Scientist: What surface does this 71-residue minibinder cover? Its target is a DUF5678 domain-containing protein from Acidimicrobiia.

The target sequence is MDIEPSARKHGVADDDMVHAFRNHWRAYETNDPDVTMFIGPAQSGDPLEVGAVIDDKGVAIIHAMRARPKFLKGWWMQ

The starting binder is SEQIRKTNILISGVKWELLDDIEEAKTEEEKADARPEMQGHFAELDALVSTPEQKQKLAEIKATFEENFGQ

Folding the sequences together gives this model.
């Protein structure tokens, strides 16, 4: 699993990116056919969005930040 | 080709950074901060793209940038 420089732009720690990717609760297709958006928790539980390129050579995380509201639509605490 | 694959990954990364800037840069000061950062990414990618498809992807990203941050 590789973490690209673009993924670090918002200051998310590498460990949190990996945690959110491995423990994601949702995956969304994006306008880029190479990129899938994964929504999952940082180690703190905070929701992150993690954009990744996945192919037969492995996983490259190219985007990571606190999840924007559009990816949390329908999310609610009961 | 490993070089083509790595360059495609970088193109996708820059596209997503642009989409972030479009969503997040609300003031002219924030847009002014985003311009030199994005232009630096474009210069780096100009040196790396090799296939017609890669060149077209970069051109589309640049056009989107100009639509949102252009002068």
């Amino acid at each position: 699993m590789d973490i690209e420089p673009s993924a670090r732009k918002h200051g998310v720690a590498d460990d949190d990116m990996v945690h959110a990717f491995r423990n994601h609760w949702r995956a969304y297709e994006t306008n880029d056919p190479d990129v899938t958006m994964f929504i999952g928790p940082a180690q703190s539980g905070d929701p992150l969005e993690v954009g990744a390129v996945i192919d037969d050579k492995g996983v490259a995380i190219i985007h990571a930040m606190r999840a924007r509201p559009k990816f949390l639509k329908g999310w609610w605490m009961q | 080709s490993e070089q083509i694959r790595k360059t495609n990954i970088l193109i996708s990364g820059v596209k997503w950074e642009l989409l972030d800037d479009i969503e997040e840069a609300k003031t002219e000061e924030e847009k002014a901060d985003a311009r030199p950062e994005m232009q630096g990414h474009f210069a780096e990618l100009d040196a790396l793209v090799s296939t017609p498809e890669q060149k077209q992807k970069l051109a589309e990203i640049k056009a989107t940038f100009e639509e949102n941050f252009g002068q």

Colleague: It covers a largely hydrophobic patch of strands, bordered by a helix and charged loops, mostly with its own first helix. All structures here are computed, and each mutation's effect is inferred from the predicted interface rather than measured. Each step starts from the best design so far, the parent sequence.

Scientist: What happens with Leu19Asp, Asp20Asn and Glu37Gln together?

Colleague: The combination is computed to be unfavorable, so the parent sequence stays. In the binder's first helix, Asp20 rests against target His10 and hydrogen-bonds to His63, while Leu19 has no lasting contact. Glu37, in the second helix, grazes target Lys9. The mutant cannot be placed reliably, and no single mutation can be blamed.

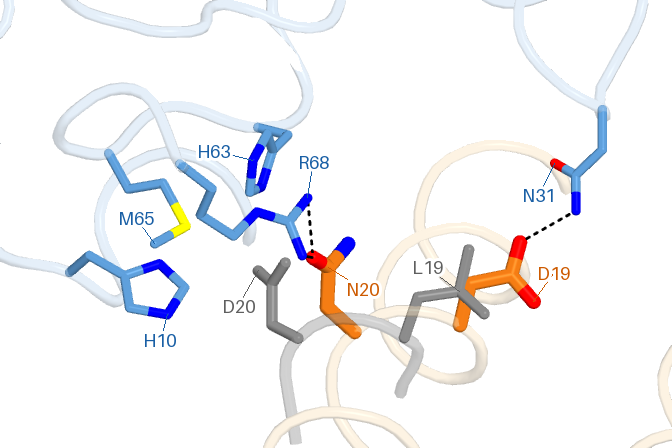
Asp20Asn and Leu19Asp near target His10, His63 and Met65, with old side chains gray, new ones orange and target residues blue. Throughout, dashed lines are the polar contacts of just the one model drawn; the text follows the consensus of the predictions, so the two can differ.

Scientist: How about Arg5Leu, Glu24Leu and His41Tyr?

Colleague: That step is computed to be strongly unfavorable. Near opposite ends of the first helix, Arg5 forms a salt bridge with target Asp55, and Glu24 hydrogen-bonds to target His10. Leucine can do neither, which may explain why no dependable binding mode emerges, though the mutations' effects cannot be separated.

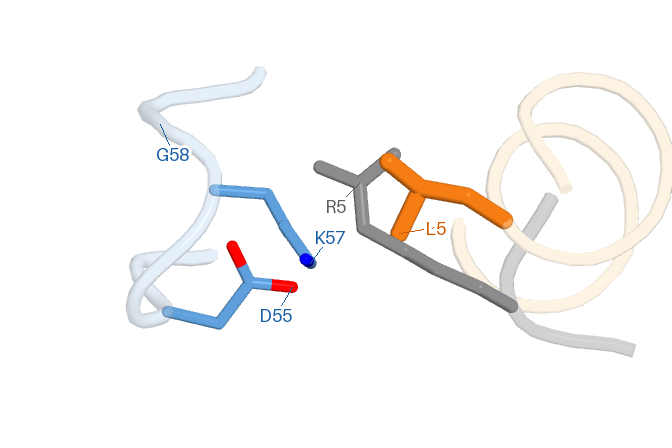
Arg5Leu beside target Asp55, Lys57 and Gly58.

Scientist: And His41Glu alone?

Colleague: It is computed to be neutral and is not kept. Neither side chain at this second-helix position holds a target contact. A salt bridge appears between binder Glu23 and target Lys70, without evident benefit.

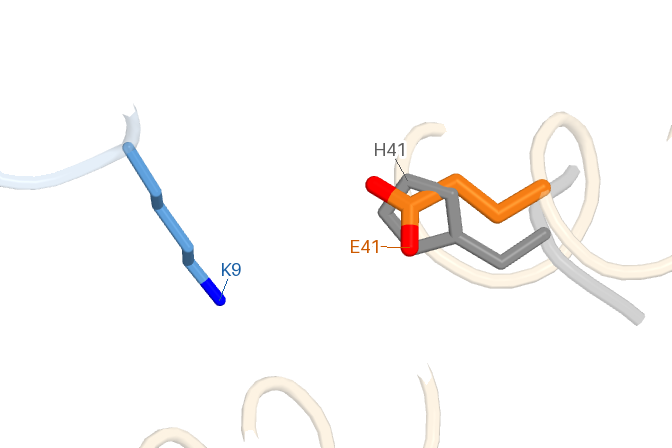
His41Glu with target Lys9.

Scientist: What does Ile9Asn do?

Colleague: This too is computed to be neutral, so Ile9 stays. From the first helix, isoleucine lies against target Glu4, Val53 and Ala60, whereas asparagine retains only Glu4. New salt bridges, from binder Lys6 to target Glu4 and binder Lys57 to target Asp32, may offset the lost hydrophobic contact.

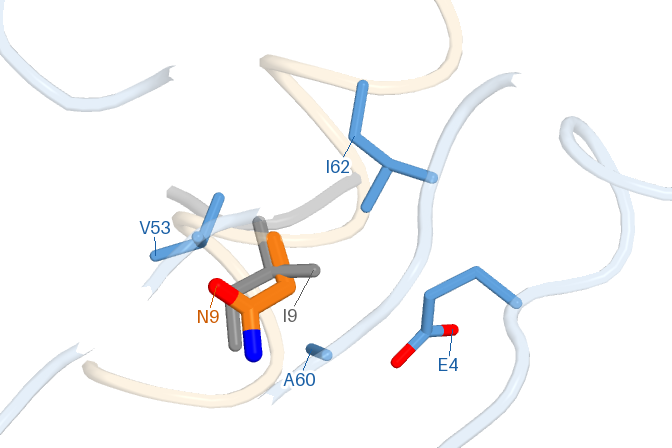
Ile9Asn among target Glu4, Val53, Ala60 and Ile62.

Scientist: What about Arg5Trp, Ser12His and Asp20Gln?

Colleague: Together they are computed to be very unfavorable. The original side chains make polar links to target Asp55, Asp32 and His63, respectively. The replacements remove charges and add bulk along the first helix, but the mutant's placement is too uncertain to show which matters.

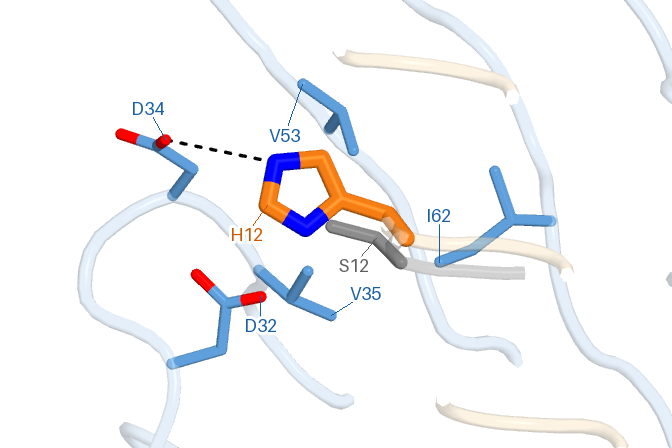
Ser12His near target Asp32, Asp34 and Val35.

Scientist: Suppose the only mutation is Arg5Asn.

Colleague: That is computed to be strongly unfavorable. Arginine pairs with target Asp55 and lies along target Lys57, and with asparagine no convincing complex forms. The short, neutral amide probably lacks the reach and charge this site needs.

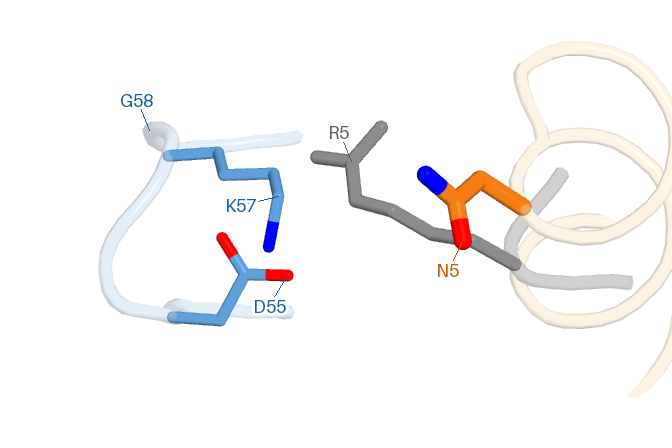
Arg5Asn beside target Asp55 and Lys57.

Scientist: How does Glu24Trp fare?

Colleague: It is computed to be unfavorable. Glutamate both touches and hydrogen-bonds to target His10, while the tryptophan mutant has no well-defined position on the target. A bulky indole may be a poor substitute for a carboxylate that can accept a hydrogen bond.

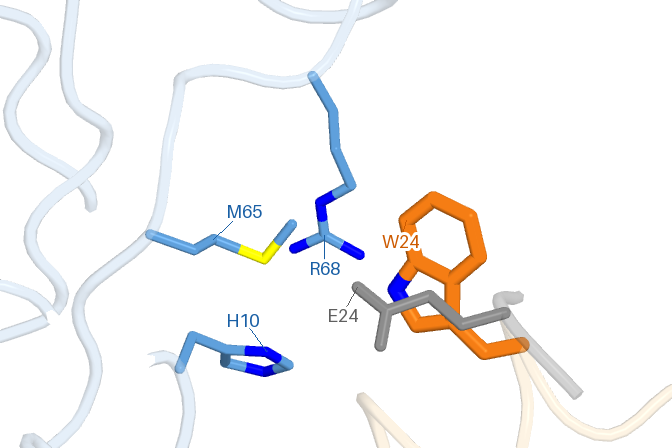
Glu24Trp with target His10, Met65 and Arg68.

Scientist: And Gly13Phe?

Colleague: The change is computed to be highly unfavorable. Gly13, in the first helix, just brushes target Ser6 and Ile62. With phenylalanine, the binder is no longer placed with confidence. Having no side chain likely lets the helix lie close to the target, leaving little room for a ring.

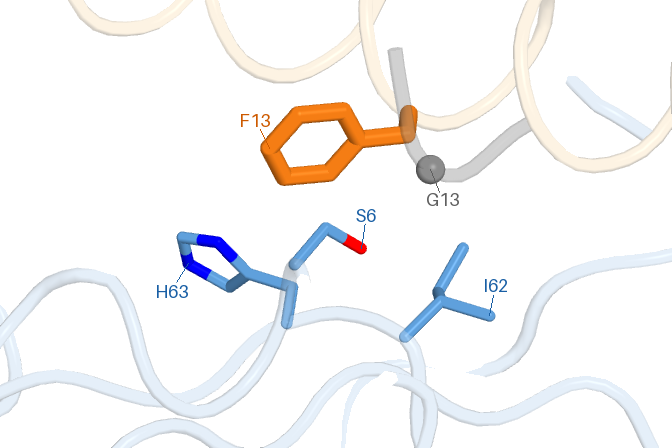
Gly13Phe facing target Ser6, Ile62 and His63.

Scientist: What comes of Glu17Ile?

Colleague: It is computed to be favorable and enters the parent sequence. Glutamate at this first-helix position leans on target Lys9. Isoleucine sits against target Ser6, with a backbone hydrogen bond to Lys9, and binder Lys15 gains contact with target Asp32. Nonpolar packing seems to suit the target's helix better than an acid does, despite the nearby lysine.

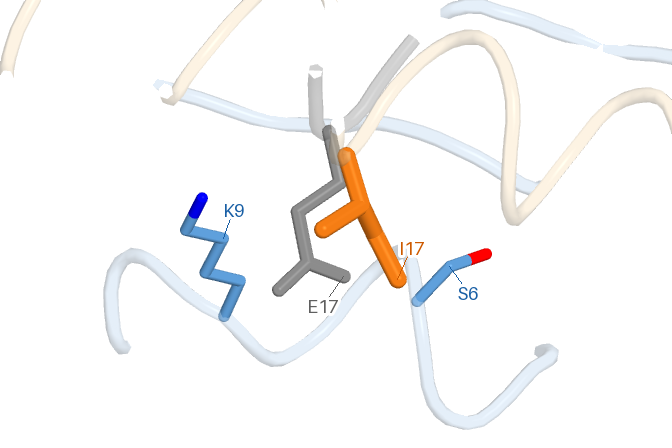
Glu17Ile next to target Ser6 and Lys9.

Scientist: On that background, what does Arg5Ala do?

Colleague: Alanine is computed to be strongly unfavorable. The arginine's contacts with target Asp55 and Lys57 give way to an unresolved complex, presumably because a methyl group cannot replace the salt bridge.

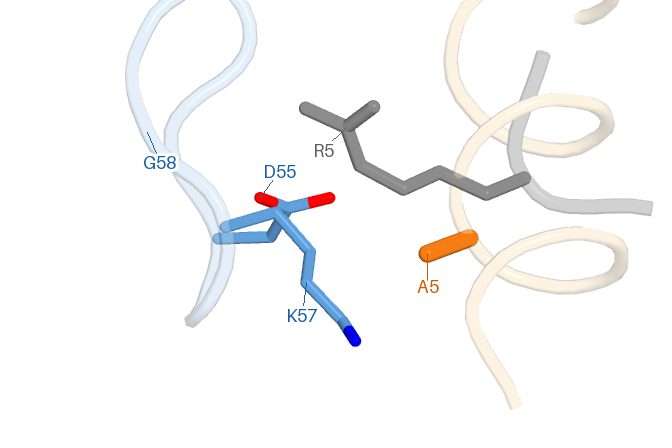
Arg5Ala near target Asp55 and Lys57.

Scientist: What about Gly40Arg?

Colleague: Its effect is computed to be neutral, and glycine stays. Neither residue engages the target consistently from this second-helix position, so the added charge apparently finds no partner.

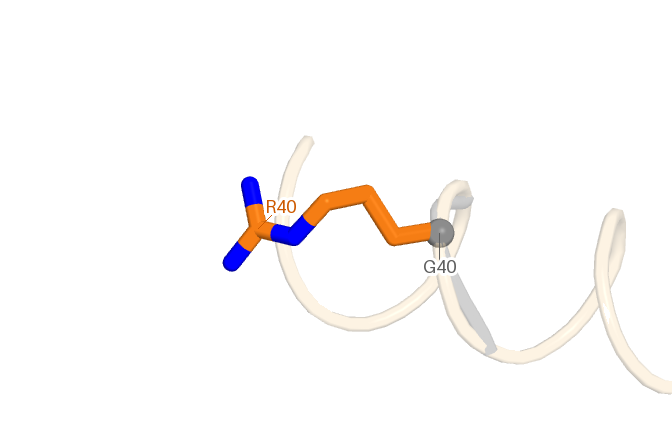
Gly40Arg, with no target residue close enough to be drawn.

Scientist: And Ile17Leu?

Colleague: Leucine is computed to be favorable and is carried forward. It nestles against both target Ser6 and Lys9, where isoleucine has the Ser6 contact and a backbone hydrogen bond to Lys9. Binder Asp20 also gains contact with that lysine. Moving the branch farther from the backbone may improve the fit in this background.

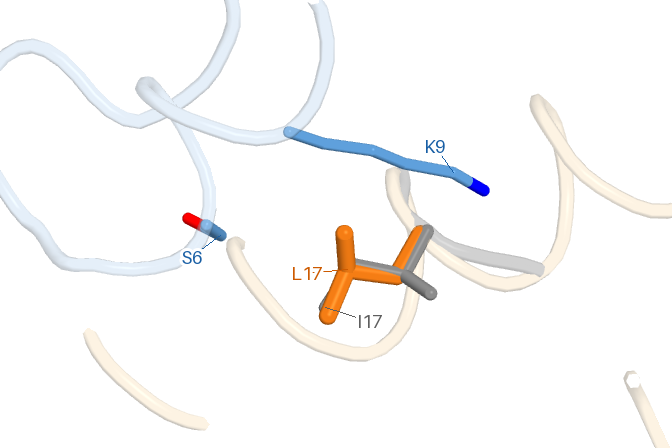
Ile17Leu beside target Ser6 and Lys9.

Scientist: How do Arg5Asp, Leu10Tyr and Trp16Ser do together?

Colleague: They are computed to be very unfavorable. Trp16, midway along the first helix, covers target Thr30, Val35, Met37, Ile62 and His63, while serine offers only a hydrogen bond to His63. Binder Asp5 pairs with target Lys57 instead of Asp55, and Tyr10 loses leucine's faint touch on target Glu4. Uncovering the hydrophobic patch is probably costly, but the charge reversal could be too.

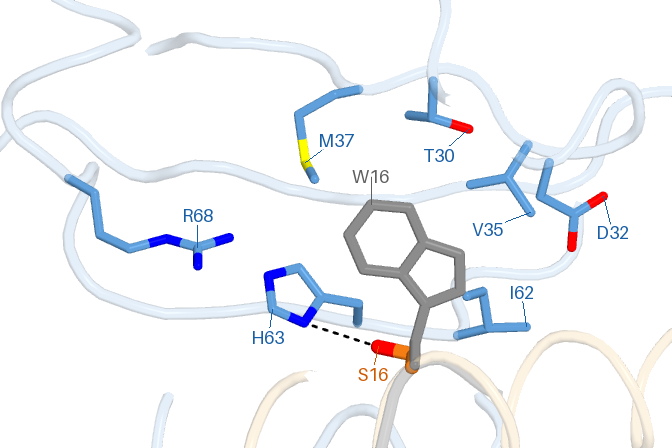
Trp16Ser among target Thr30, Val35, Met37, Ile62 and His63.

Scientist: What does Asp20Gln do by itself?

Colleague: Alone, it is computed to be unfavorable. Aspartate lies against target Lys9 and His10, and glutamine shifts to His10 and His63. Binder Glu23 gains a salt bridge to target Arg68, while binder Lys15 loses contact with target Asp32. The site may prefer a short acid to a longer amide.

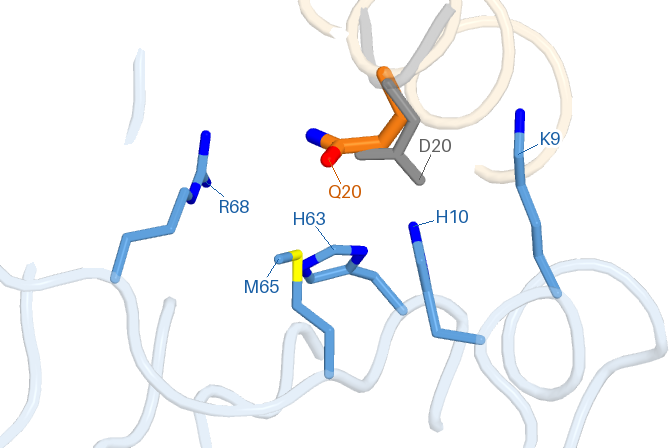
Asp20Gln with target Lys9, His10 and His63.

Scientist: What about Ser12Thr, Leu17Ile and Gln56Ala?

Colleague: This set is computed to be strongly favorable and becomes the parent sequence. Threonine trades serine's hydrogen bond to target Asp32 for light contact with Asp32, Asp34, Val35, Val53 and Ile62. Target Asp32 now touches and hydrogen-bonds to binder Trp16, and its contact with binder Lys15 becomes a salt bridge. Binder Ile9 loses target Val53, Ile17 keeps target Ser6 and Lys9, and position 56, in the third helix, remains without a stable contact. The rearrangement around Asp32 is a plausible cause, but no mutation can take the credit alone.

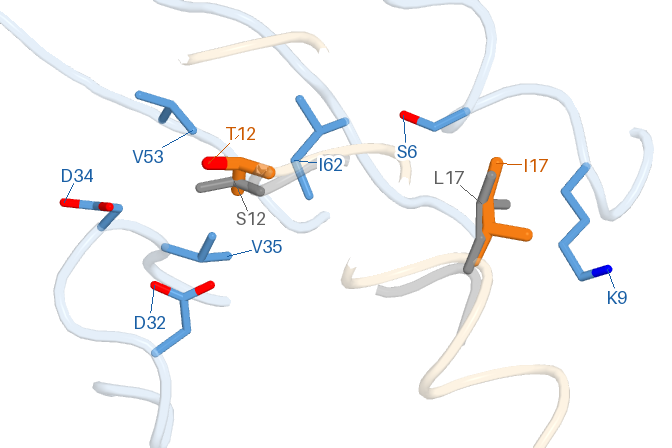
Ser12Thr and Leu17Ile with target Ser6, Lys9, Asp32, Val35 and Ile62.

Scientist: How does Arg5Met fare there?

Colleague: Methionine is computed to be highly unfavorable. It preserves the contact with target Lys57 but loses the salt bridge to Asp55. That suggests a long side chain is not enough without the positive charge.

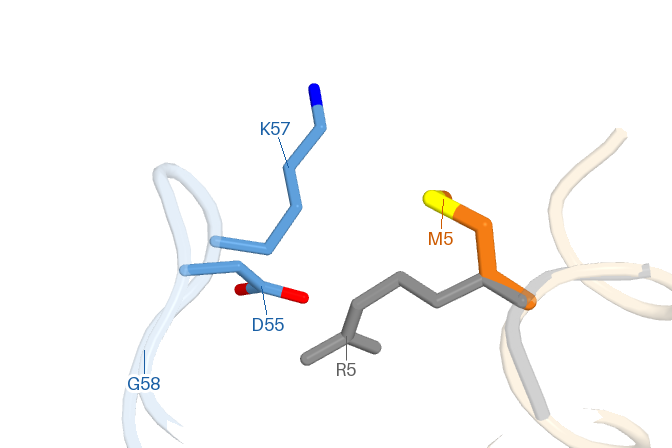
Arg5Met next to target Asp55 and Lys57.

Scientist: And Lys57Phe, on the binder?

Colleague: That is computed to be neutral, so lysine remains. Its salt bridge from the third helix to target Asp34 disappears, and phenylalanine makes no lasting contact instead. This peripheral pair seems to contribute little.

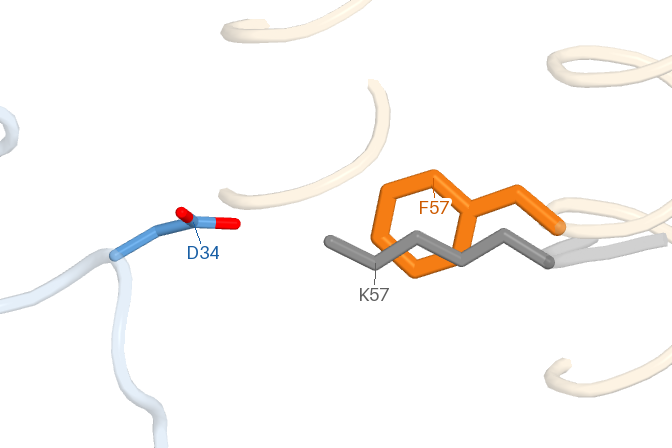
Binder Lys57Phe near target Asp34.

Scientist: What happens with Asp20Glu?

Colleague: It is computed to be strongly unfavorable. Aspartate touches target Lys9 and His10 and hydrogen-bonds to His63, whereas glutamate contacts only His10, with a hydrogen bond. Binder Glu24 loses its own hydrogen bond to that histidine, and binder Trp16 loses its links to target Asp32, although binder Glu23 pairs with target Arg68. Since the charge is unchanged, the extra length probably upsets the network.

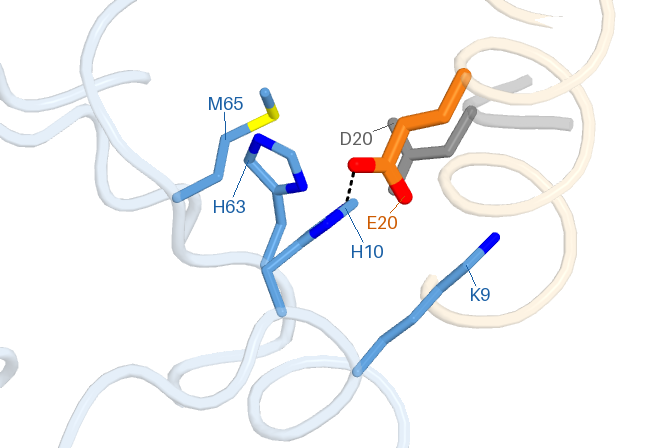
Asp20Glu among target Lys9, His10, His63 and Met65.

Scientist: What about Thr12Asn, Pro52Glu and Glu66Lys?

Colleague: The trio is computed to be very unfavorable. Thr12 sits lightly against the target's Asp32 loop and nearby strands, while Pro52 and Glu66, in the binder's third helix, have no persistent target contacts. Asparagine may fit poorly, but with no trustworthy mutant complex, the contacts cannot settle the cause.

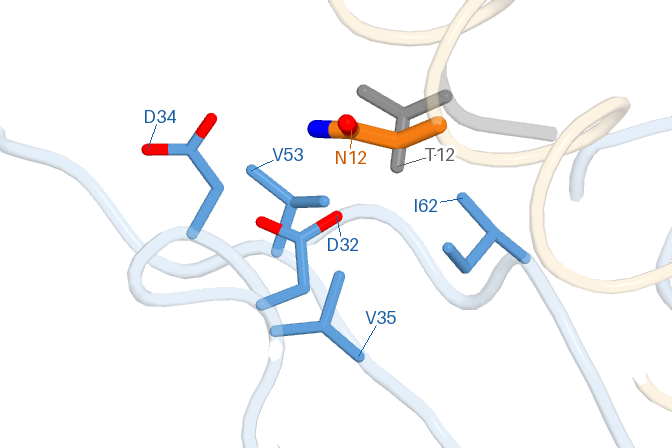
Thr12Asn near target Asp32, Val35, Val53 and Ile62.

Scientist: Which design comes out best overall?

Colleague: The one carrying Ser12Thr, Glu17Ile and Gln56Ala. It is computed to be far more favorable than the start, with a confidently predicted interface.

Its sequence is SEQIRKTNILITGVKWILLDDIEEAKTEEEKADARPEMQGHFAELDALVSTPEQKAKLAEIKATFEENFGQ

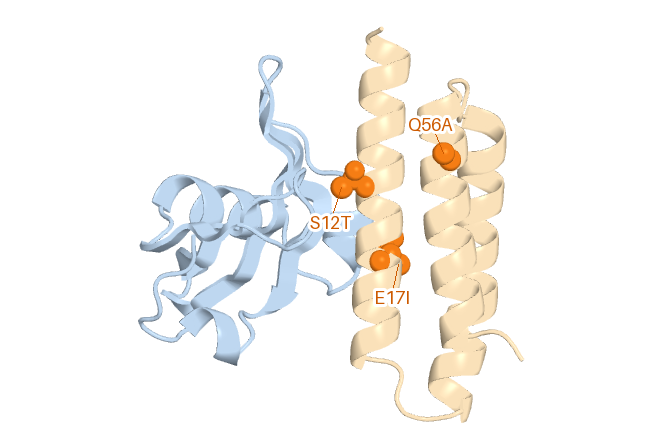
The final complex, with the target pale blue, the binder pale orange and side chains that differ from the start as orange spheres.

Scientist: So what does this target want from a binder?

Colleague: The predictions favor a helix with arginine at position 5 to pair with target Asp55, and a short acid at 20 beside target Lys9, His10 and His63. Between them, binder Trp16 covers the hydrophobic patch, though no step isolates its contribution, and isoleucine or leucine at 17 meets target Ser6 and Lys9. They also favor Glu24 against target His10, glycine at 13 and, less certainly, threonine at 12, with binder Lys15 and Trp16 engaging target Asp32. In the best design, binder Asp21 and Glu37 add salt bridges to target Lys9.

Binder positions 9, 40, 41 and 57 tolerate the single mutations tried. The predictions argue against removing the positive charge at 5, putting a large ring at 13 or 24, and lengthening the side chain at 20, even when its charge is kept.